Side-chain requirements for a nanobody against a flavobacterial HPt domain

The target was an HPt domain-containing protein from Flavobacteriia, or one domain of it: MEQPNLSLIKEIAGNDEDFQNSIFSILKKEFPIERDLYMENFGAQDLEKAADDVHKLKHKISLLGLPKGFEIATKYEKELRASNTELHDNFVEILNKIHVYLNN

The starting binder was a nanobody of 119 residues: QLQLVETGGGLVKPGGSLRLSCVVSGFNFINSWMAWVRQAPGKELEWVSSIYPSFGKGYYEDSVKGRFTISTDNAKNTLYLQMSSLKPEDTAVYYCARELLSGTNFKYWGQGTQVTVSS

Here is the predicted structure of the unmutated complex.
Amino acid sequence: MEQPNLSLIKEIAGNDEDFQNSIFSILKKEFPIERDLYMENFGAQDLEKAADDVHKLKHKISLLGLPKGFEIATKYEKELRASNTELHDNFVEILNKIHVYLNN
Amino acid sequence: QLQLVETGGGLVKPGGSLRLSCVVSGFNFINSWMAWVRQAPGKELEWVSSIYPSFGKGYYEDSVKGRFTISTDNAKNTLYLQMSSLKPEDTAVYYCARELLSGTNFKYWGQGTQVTVSS
């Protein structure tokens, strides 16, 4: 089972620890806002806006080293734009992993 | 050596077309978010379009939807922006960049290529 990690951020940052810390700080600030917005738009049945939220969240999923989660999010975004919500629970499970990681 | 080189800019009349290219080396192009961003004179940087090359779906800022198409040649590590129906408002320096966060944070920039849309 893959878990969130900083390997990609560290690769991109190289020896620039301030850059790494600033990206992590942005993730901690933005992720809960974007997760809450996704849940709001999904609950309101605004599936185009929910898909836009998935697009933003999948960048964070990719950046946090979750290639399987990124594949699921990419498929889910396409399906939402075609009004298919079958991957919602799988997507929320990915978001929950990230939530736990960022709050430890 | 990490390098992003944009080409294909120029002077074009309104309604015209241009194709921008960006040749990338020094990082994993096909498994990275890539973006075009632009800066008009006296303005801040504006995200234009993004793509994840291995998945191939383009994402666009509202003002360019239907007019611009982002694409890649993964064998050549090359990012493209096909611009059609160009407007004077599209006048800017266009940069190729590695995108970290959707439309907001970029790393590794090219030198840019000038696009001028004028009568």

Residues are numbered sequentially along each chain, without an antibody numbering scheme. The site lay on the target's helices and combined a hydrophobic patch (I12, F19, I23, I26 and L63), a stretch rich in histidine and lysine (H55, K56, K58, H59 and K60), and a face bearing F70, E71, T74 and E77. The binder met it with all three complementarity-determining regions (CDRs). Nothing was tested at the bench, and all structures and changes in binding are computational predictions.

The first step, W33F in the binder's CDR1, greatly reduced predicted binding. The tryptophan had rested against target H55, K58, H59 and F70, whereas the variant could not be placed reliably. Phenylalanine is also aromatic, but its single ring was probably too small to span that surface.

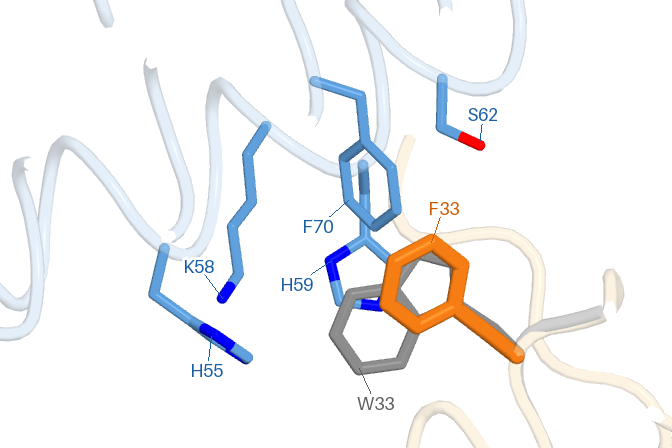
W33F laid onto the earlier pose near target H55, K58, H59 and F70, with the old side chain gray, the new one orange and target residues blue. Dashes in these pictures mark polar contacts in a single prediction; a bond that most other predictions lack is treated as absent in the text.

In step 2, K57Y in CDR2 improved predicted binding and gave a new running best. Neither the lysine nor the tyrosine touched the target consistently, so the contacts did not explain the gain.

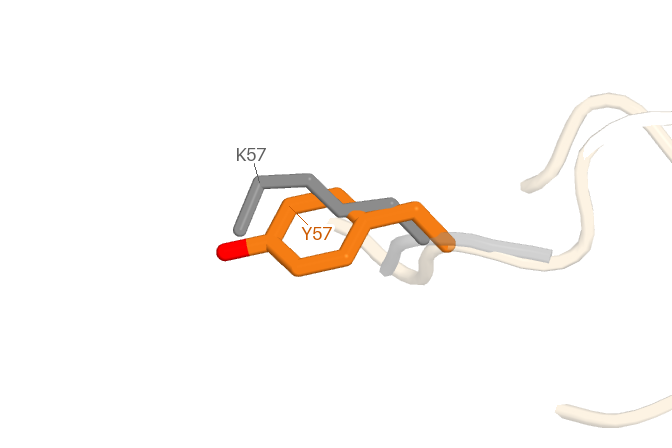
K57Y, with no target residue close enough to be drawn.

Step 3 combined W33H/Y59Q and was strongly disfavored by the calculation. Binder Y59, in CDR2, had lain against target H55 and E77 and hydrogen-bonded to K58 and E77. With both aromatic side chains replaced by smaller polar ones, no dependable pose emerged. Either loss could have been responsible.

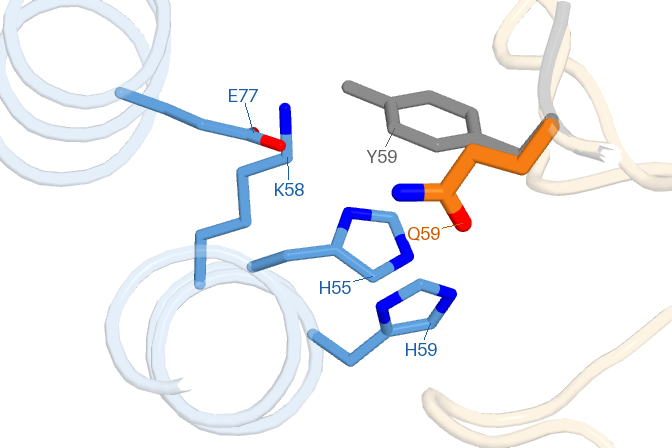
Y59Q overlaid on the earlier pose, with target H55, K58, H59 and E77.

K107Y, in CDR3, reduced predicted binding in step 4 and was not kept. The tyrosine met target I12 and F19 as the lysine had, but binder L100 exchanged target F19 for I23, and binder Y108 lost its hydrogen bond to the backbone of target I12. The bulky ring may have displaced its neighbours.

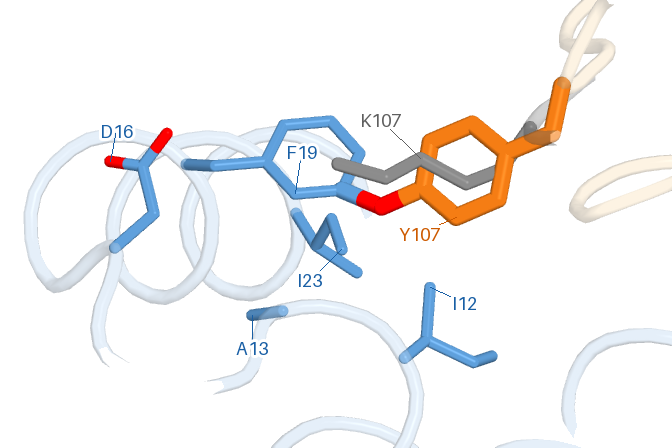
K107Y beside target I12, A13, D16, F19 and I23.

With W33Q/L100Y in step 5, predicted binding was sharply reduced. Binder L100, in CDR3, had sat against target I12 and F19, but the variant had no well-defined position on the target. Removing the tryptophan ring may have sufficed, so the effect of tyrosine at 100 remained unknown.

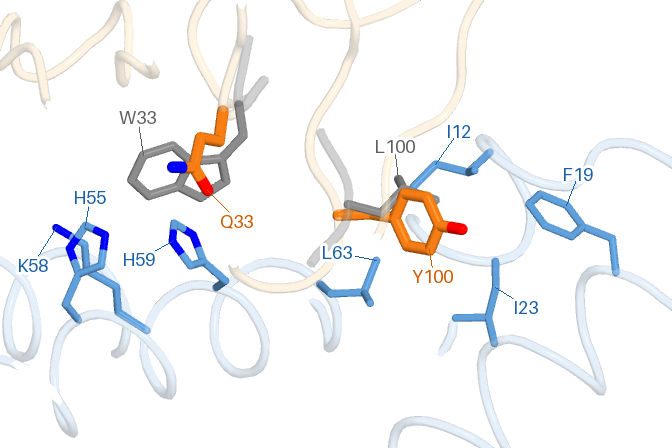
W33Q/L100Y with target I12, F19, I23, H55, K58, H59 and L63.

The calculation strongly disfavored Y52R/L101W in step 6. Binder Y52 in CDR2 had contacted target F70, and L101 in CDR3 had contacted target I26 and K60. No trustworthy complex was obtained. A charge beside F70 or an oversized ring at 101 could each have interfered.

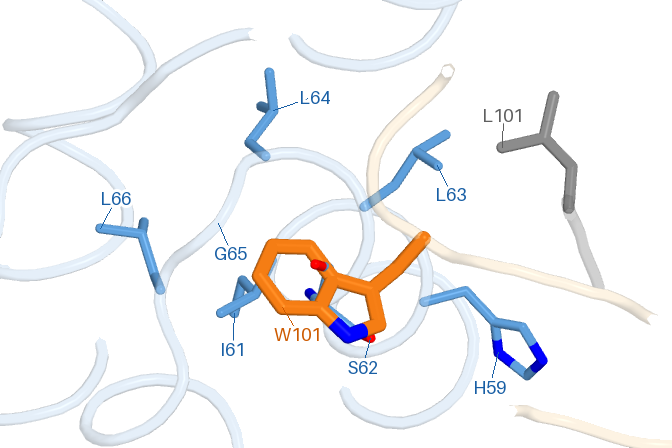
L101W superimposed on the earlier pose, near target H59, S62 and L63.

Step 7 introduced S102A in CDR3, which improved predicted binding and joined K57Y in the running best. The serine had touched only target H59 in the preceding design, although it also reached K56 at the start. Alanine lay against both, and binder L100 gained contact with target I23. A methyl group plausibly suited the histidine ring and the lysine's hydrocarbon stem better than a hydroxyl that made no hydrogen bond to the target.

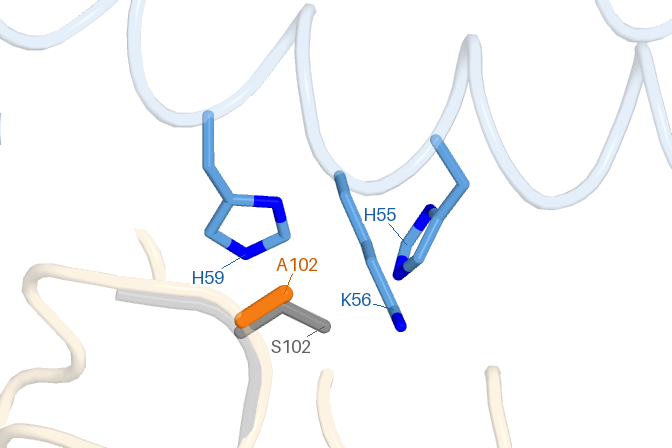
S102A next to target H55, K56 and H59.

In step 8, W33H/R98W reduced predicted binding by a wide margin. Binder R98, in CDR3, had leaned on target I12, and the double mutant could not be positioned with any certainty. Because W33 was lost too, the result said little about position 98.

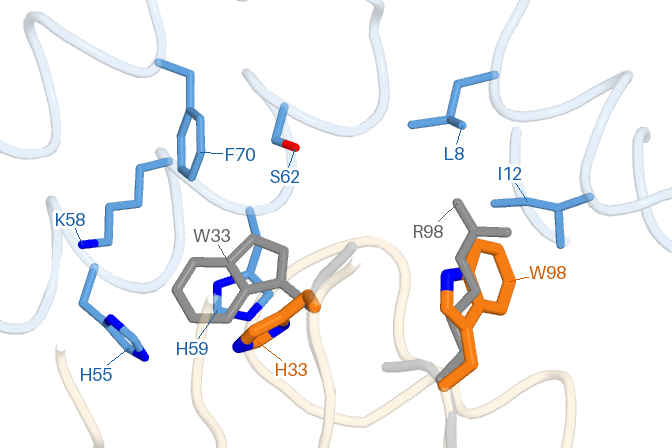
W33H/R98W laid onto the earlier pose, with target L8, I12, H55, K58, H59 and F70.

Step 9 repeated W33F on the current running best, and the calculation again strongly disfavored it. The tryptophan's contacts with target H55, K58, H59 and F70 gave way to an uncertain pose. Evidently K57Y and S102A did not compensate for the smaller ring.

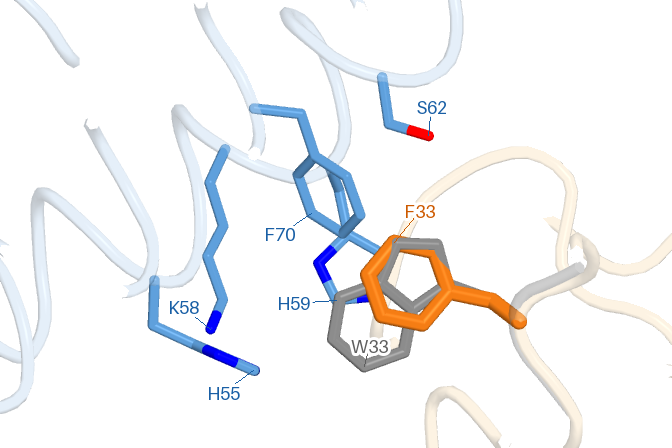
W33F overlaid on the earlier pose, among target H55, K58, H59, S62 and F70.

Predicted binding was also greatly reduced by W33L in step 10. Leucine kept the position hydrophobic but yielded no reliable complex, suggesting that the surface between target H55 and F70 called for the broad, flat shape of tryptophan.

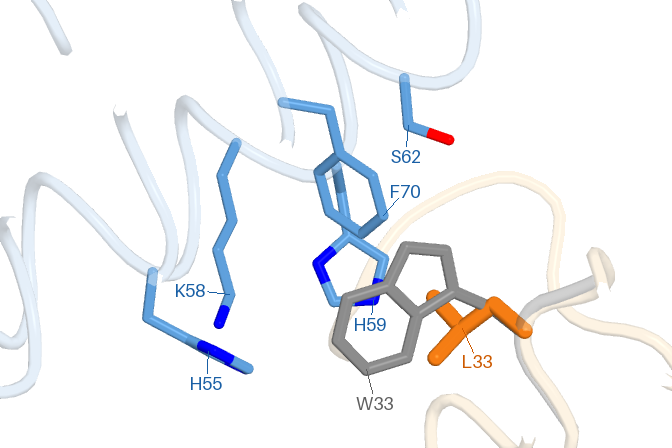
W33L set on the earlier pose, with target H55, K58, H59, S62 and F70.

L101S, in step 11, was heavily disfavored. In the running best, the leucine nestled against target I26, K60 and L63, while with serine the binder found no settled placement. A short polar side chain presumably could not cover those hydrocarbon surfaces.

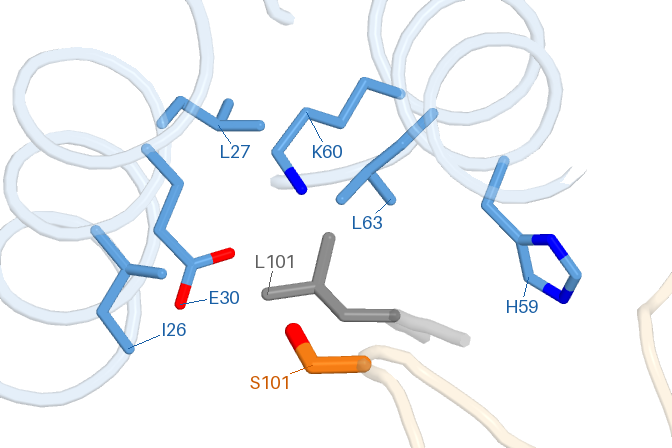
L101S laid onto the earlier pose, near target I26, L27, K60 and L63.

Step 12 placed L101P at the same position and greatly reduced predicted binding. Again the pose was unresolved. Although largely nonpolar, proline lacks the reach that brought leucine to target I26 and L63, and its constrained backbone may also have distorted CDR3.

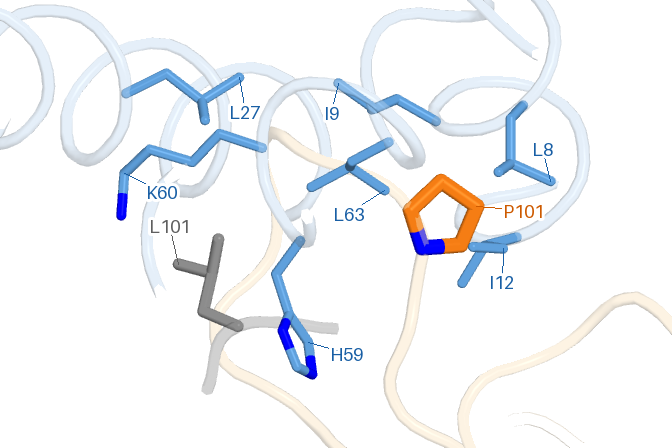
L101P superimposed on the earlier pose, with target I12, L27, H59, K60 and L63.

In step 13, the calculation strongly disfavored Y52V. The tyrosine's only steady partner had been target F70, yet the valine variant could not be placed convincingly. A short branched side chain probably could not replace the contact between aromatic rings.

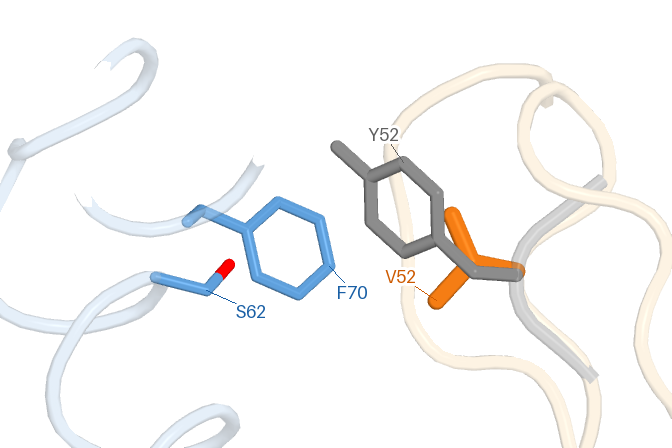
Y52V overlaid on the earlier pose, beside target S62 and F70.

Y59F/L100D reduced predicted binding in step 14, and the binder adopted a different pose. Lacking the hydroxyl, binder F59 made no hydrogen bonds to target K58 and E77 and lay instead against target H59 and L63. Where L100 had touched target I12, F19, I23 and L63, D100 formed a backbone hydrogen bond with target K56. Both the lost hydroxyl and a charge facing the hydrophobic patch were plausible causes.

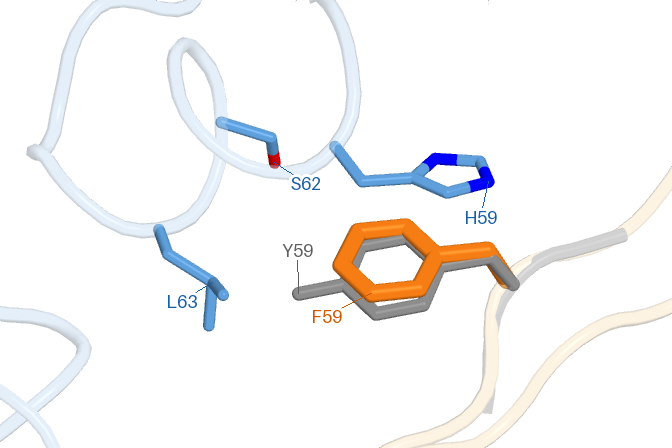
Y59F with the old binder laid onto the new pose, near target H59, S62 and L63.

Step 15, F55H/K107I, was favored by the calculation, and both mutations entered the running best. In CDR2, binder F55 had rested on target F70, E71 and T74. The new histidine retained F70 and T74 and hydrogen-bonded to E71. Isoleucine at 107 kept the lysine's contacts with target I12 and F19 without bringing a charge to them, although binder Y108 lost both its packing and its backbone hydrogen bond with target I12. Each substitution made chemical sense, but neither was tested alone.

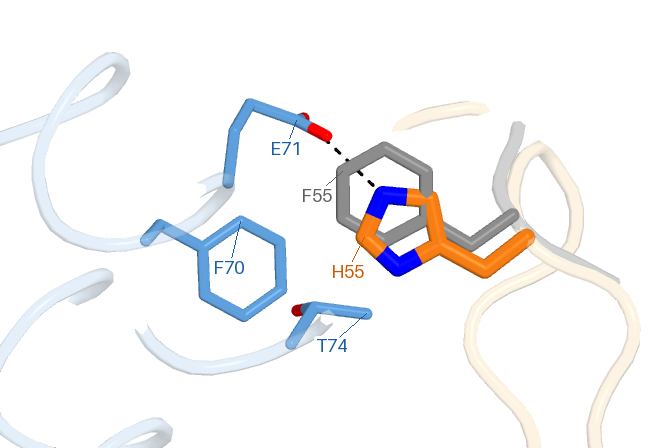
F55H with target F70, E71 and T74.

In step 16, W33T/L100V severely reduced predicted binding, leaving no credible pose. By then binder L100 only grazed the hydrophobic patch and target H59, whereas W33 retained its usual partners. Loss of the tryptophan was the likelier cause, though valine may have contributed.

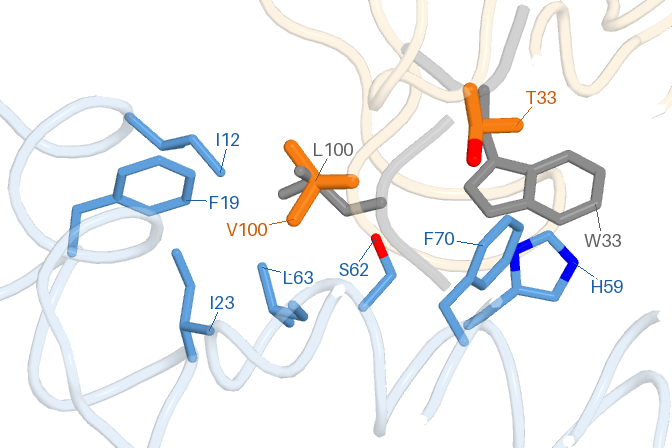
W33T/L100V among target I12, F19, I23, H59, L63 and F70.

The calculation strongly disfavored L101G in step 17. The leucine's contacts with target I26 and K60 disappeared, and glycine merely brushed target H59. Binder I107 also lost target I12, while binder Y108 regained its hydrogen bond to that residue's backbone. As with serine and proline, the missing hydrophobic reach offered a likely explanation.

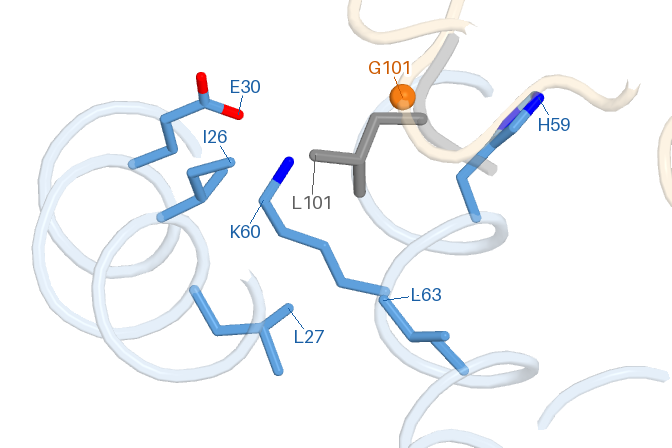
L101G near target I26, L27, E30, H59, K60 and L63.

Step 18, L100P, greatly reduced predicted binding, and the variant could not be located reliably on the target. The leucine's faint contacts hardly accounted for so large an effect. Proline may instead have bent the loop that presented binder E99, L101 and A102.

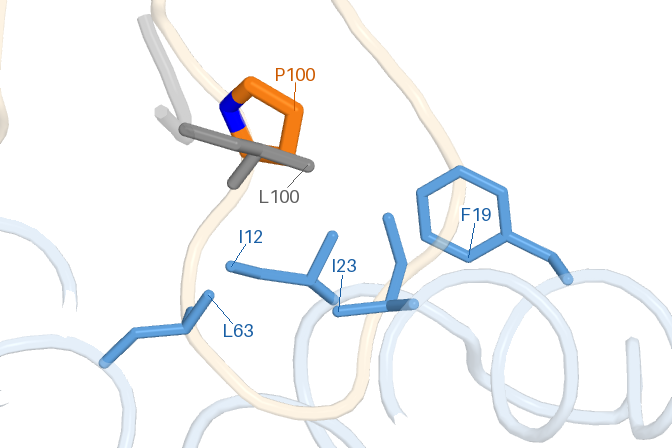
L100P laid onto the earlier pose, with target I12, F19, I23 and L63.

The best design overall came from step 15 and carried F55H/K57Y/S102A/K107I. Its interface was modelled with confidence, and its predicted binding was greatly improved over the start.

Its sequence was: QLQLVETGGGLVKPGGSLRLSCVVSGFNFINSWMAWVRQAPGKELEWVSSIYPSHGYGYYEDSVKGRFTISTDNAKNTLYLQMSSLKPEDTAVYYCARELLAGTNFIYWGQGTQVTVSS

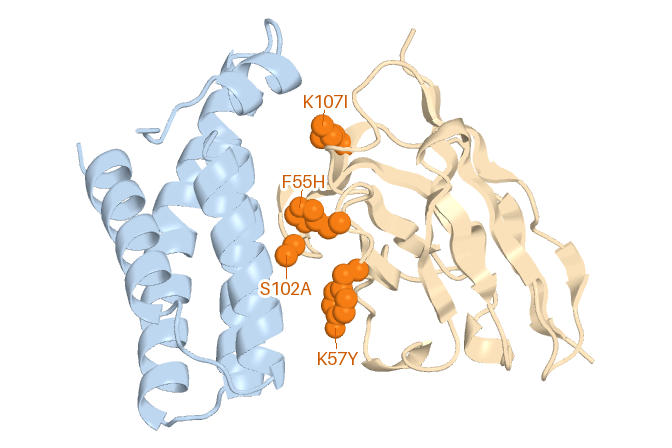
The whole final complex, with the target pale blue, the binder pale orange and the side chains that differ from the start as orange spheres.

Taken together, the predictions favored an interface carried by binder W33, Y52 and L101. These supplied a broad aromatic ring across target H55, K58, H59 and F70, another ring against F70, and an aliphatic side chain long enough to reach target I26 and K60. Every replacement tried at these positions, alone or paired, was strongly disfavored. The best design also retained hydrogen bonds from binder Y59 to target K58 and E77 and from binder E99 to target H59, although Y59 was changed only in pairs and E99 never.

Around this core, the calculation favored alanine over serine at binder position 102 and, for no evident structural reason, tyrosine over lysine at 57. It also favored, as a pair, a histidine at 55 within hydrogen-bonding reach of target E71 and an isoleucine at 107 against target I12 and F19. The predictions argued against smaller side chains at binder positions 33, 52 and 101, proline at 100 or 101, tyrosine at 107, and removing the Y59 hydroxyl while placing an aspartate at 100.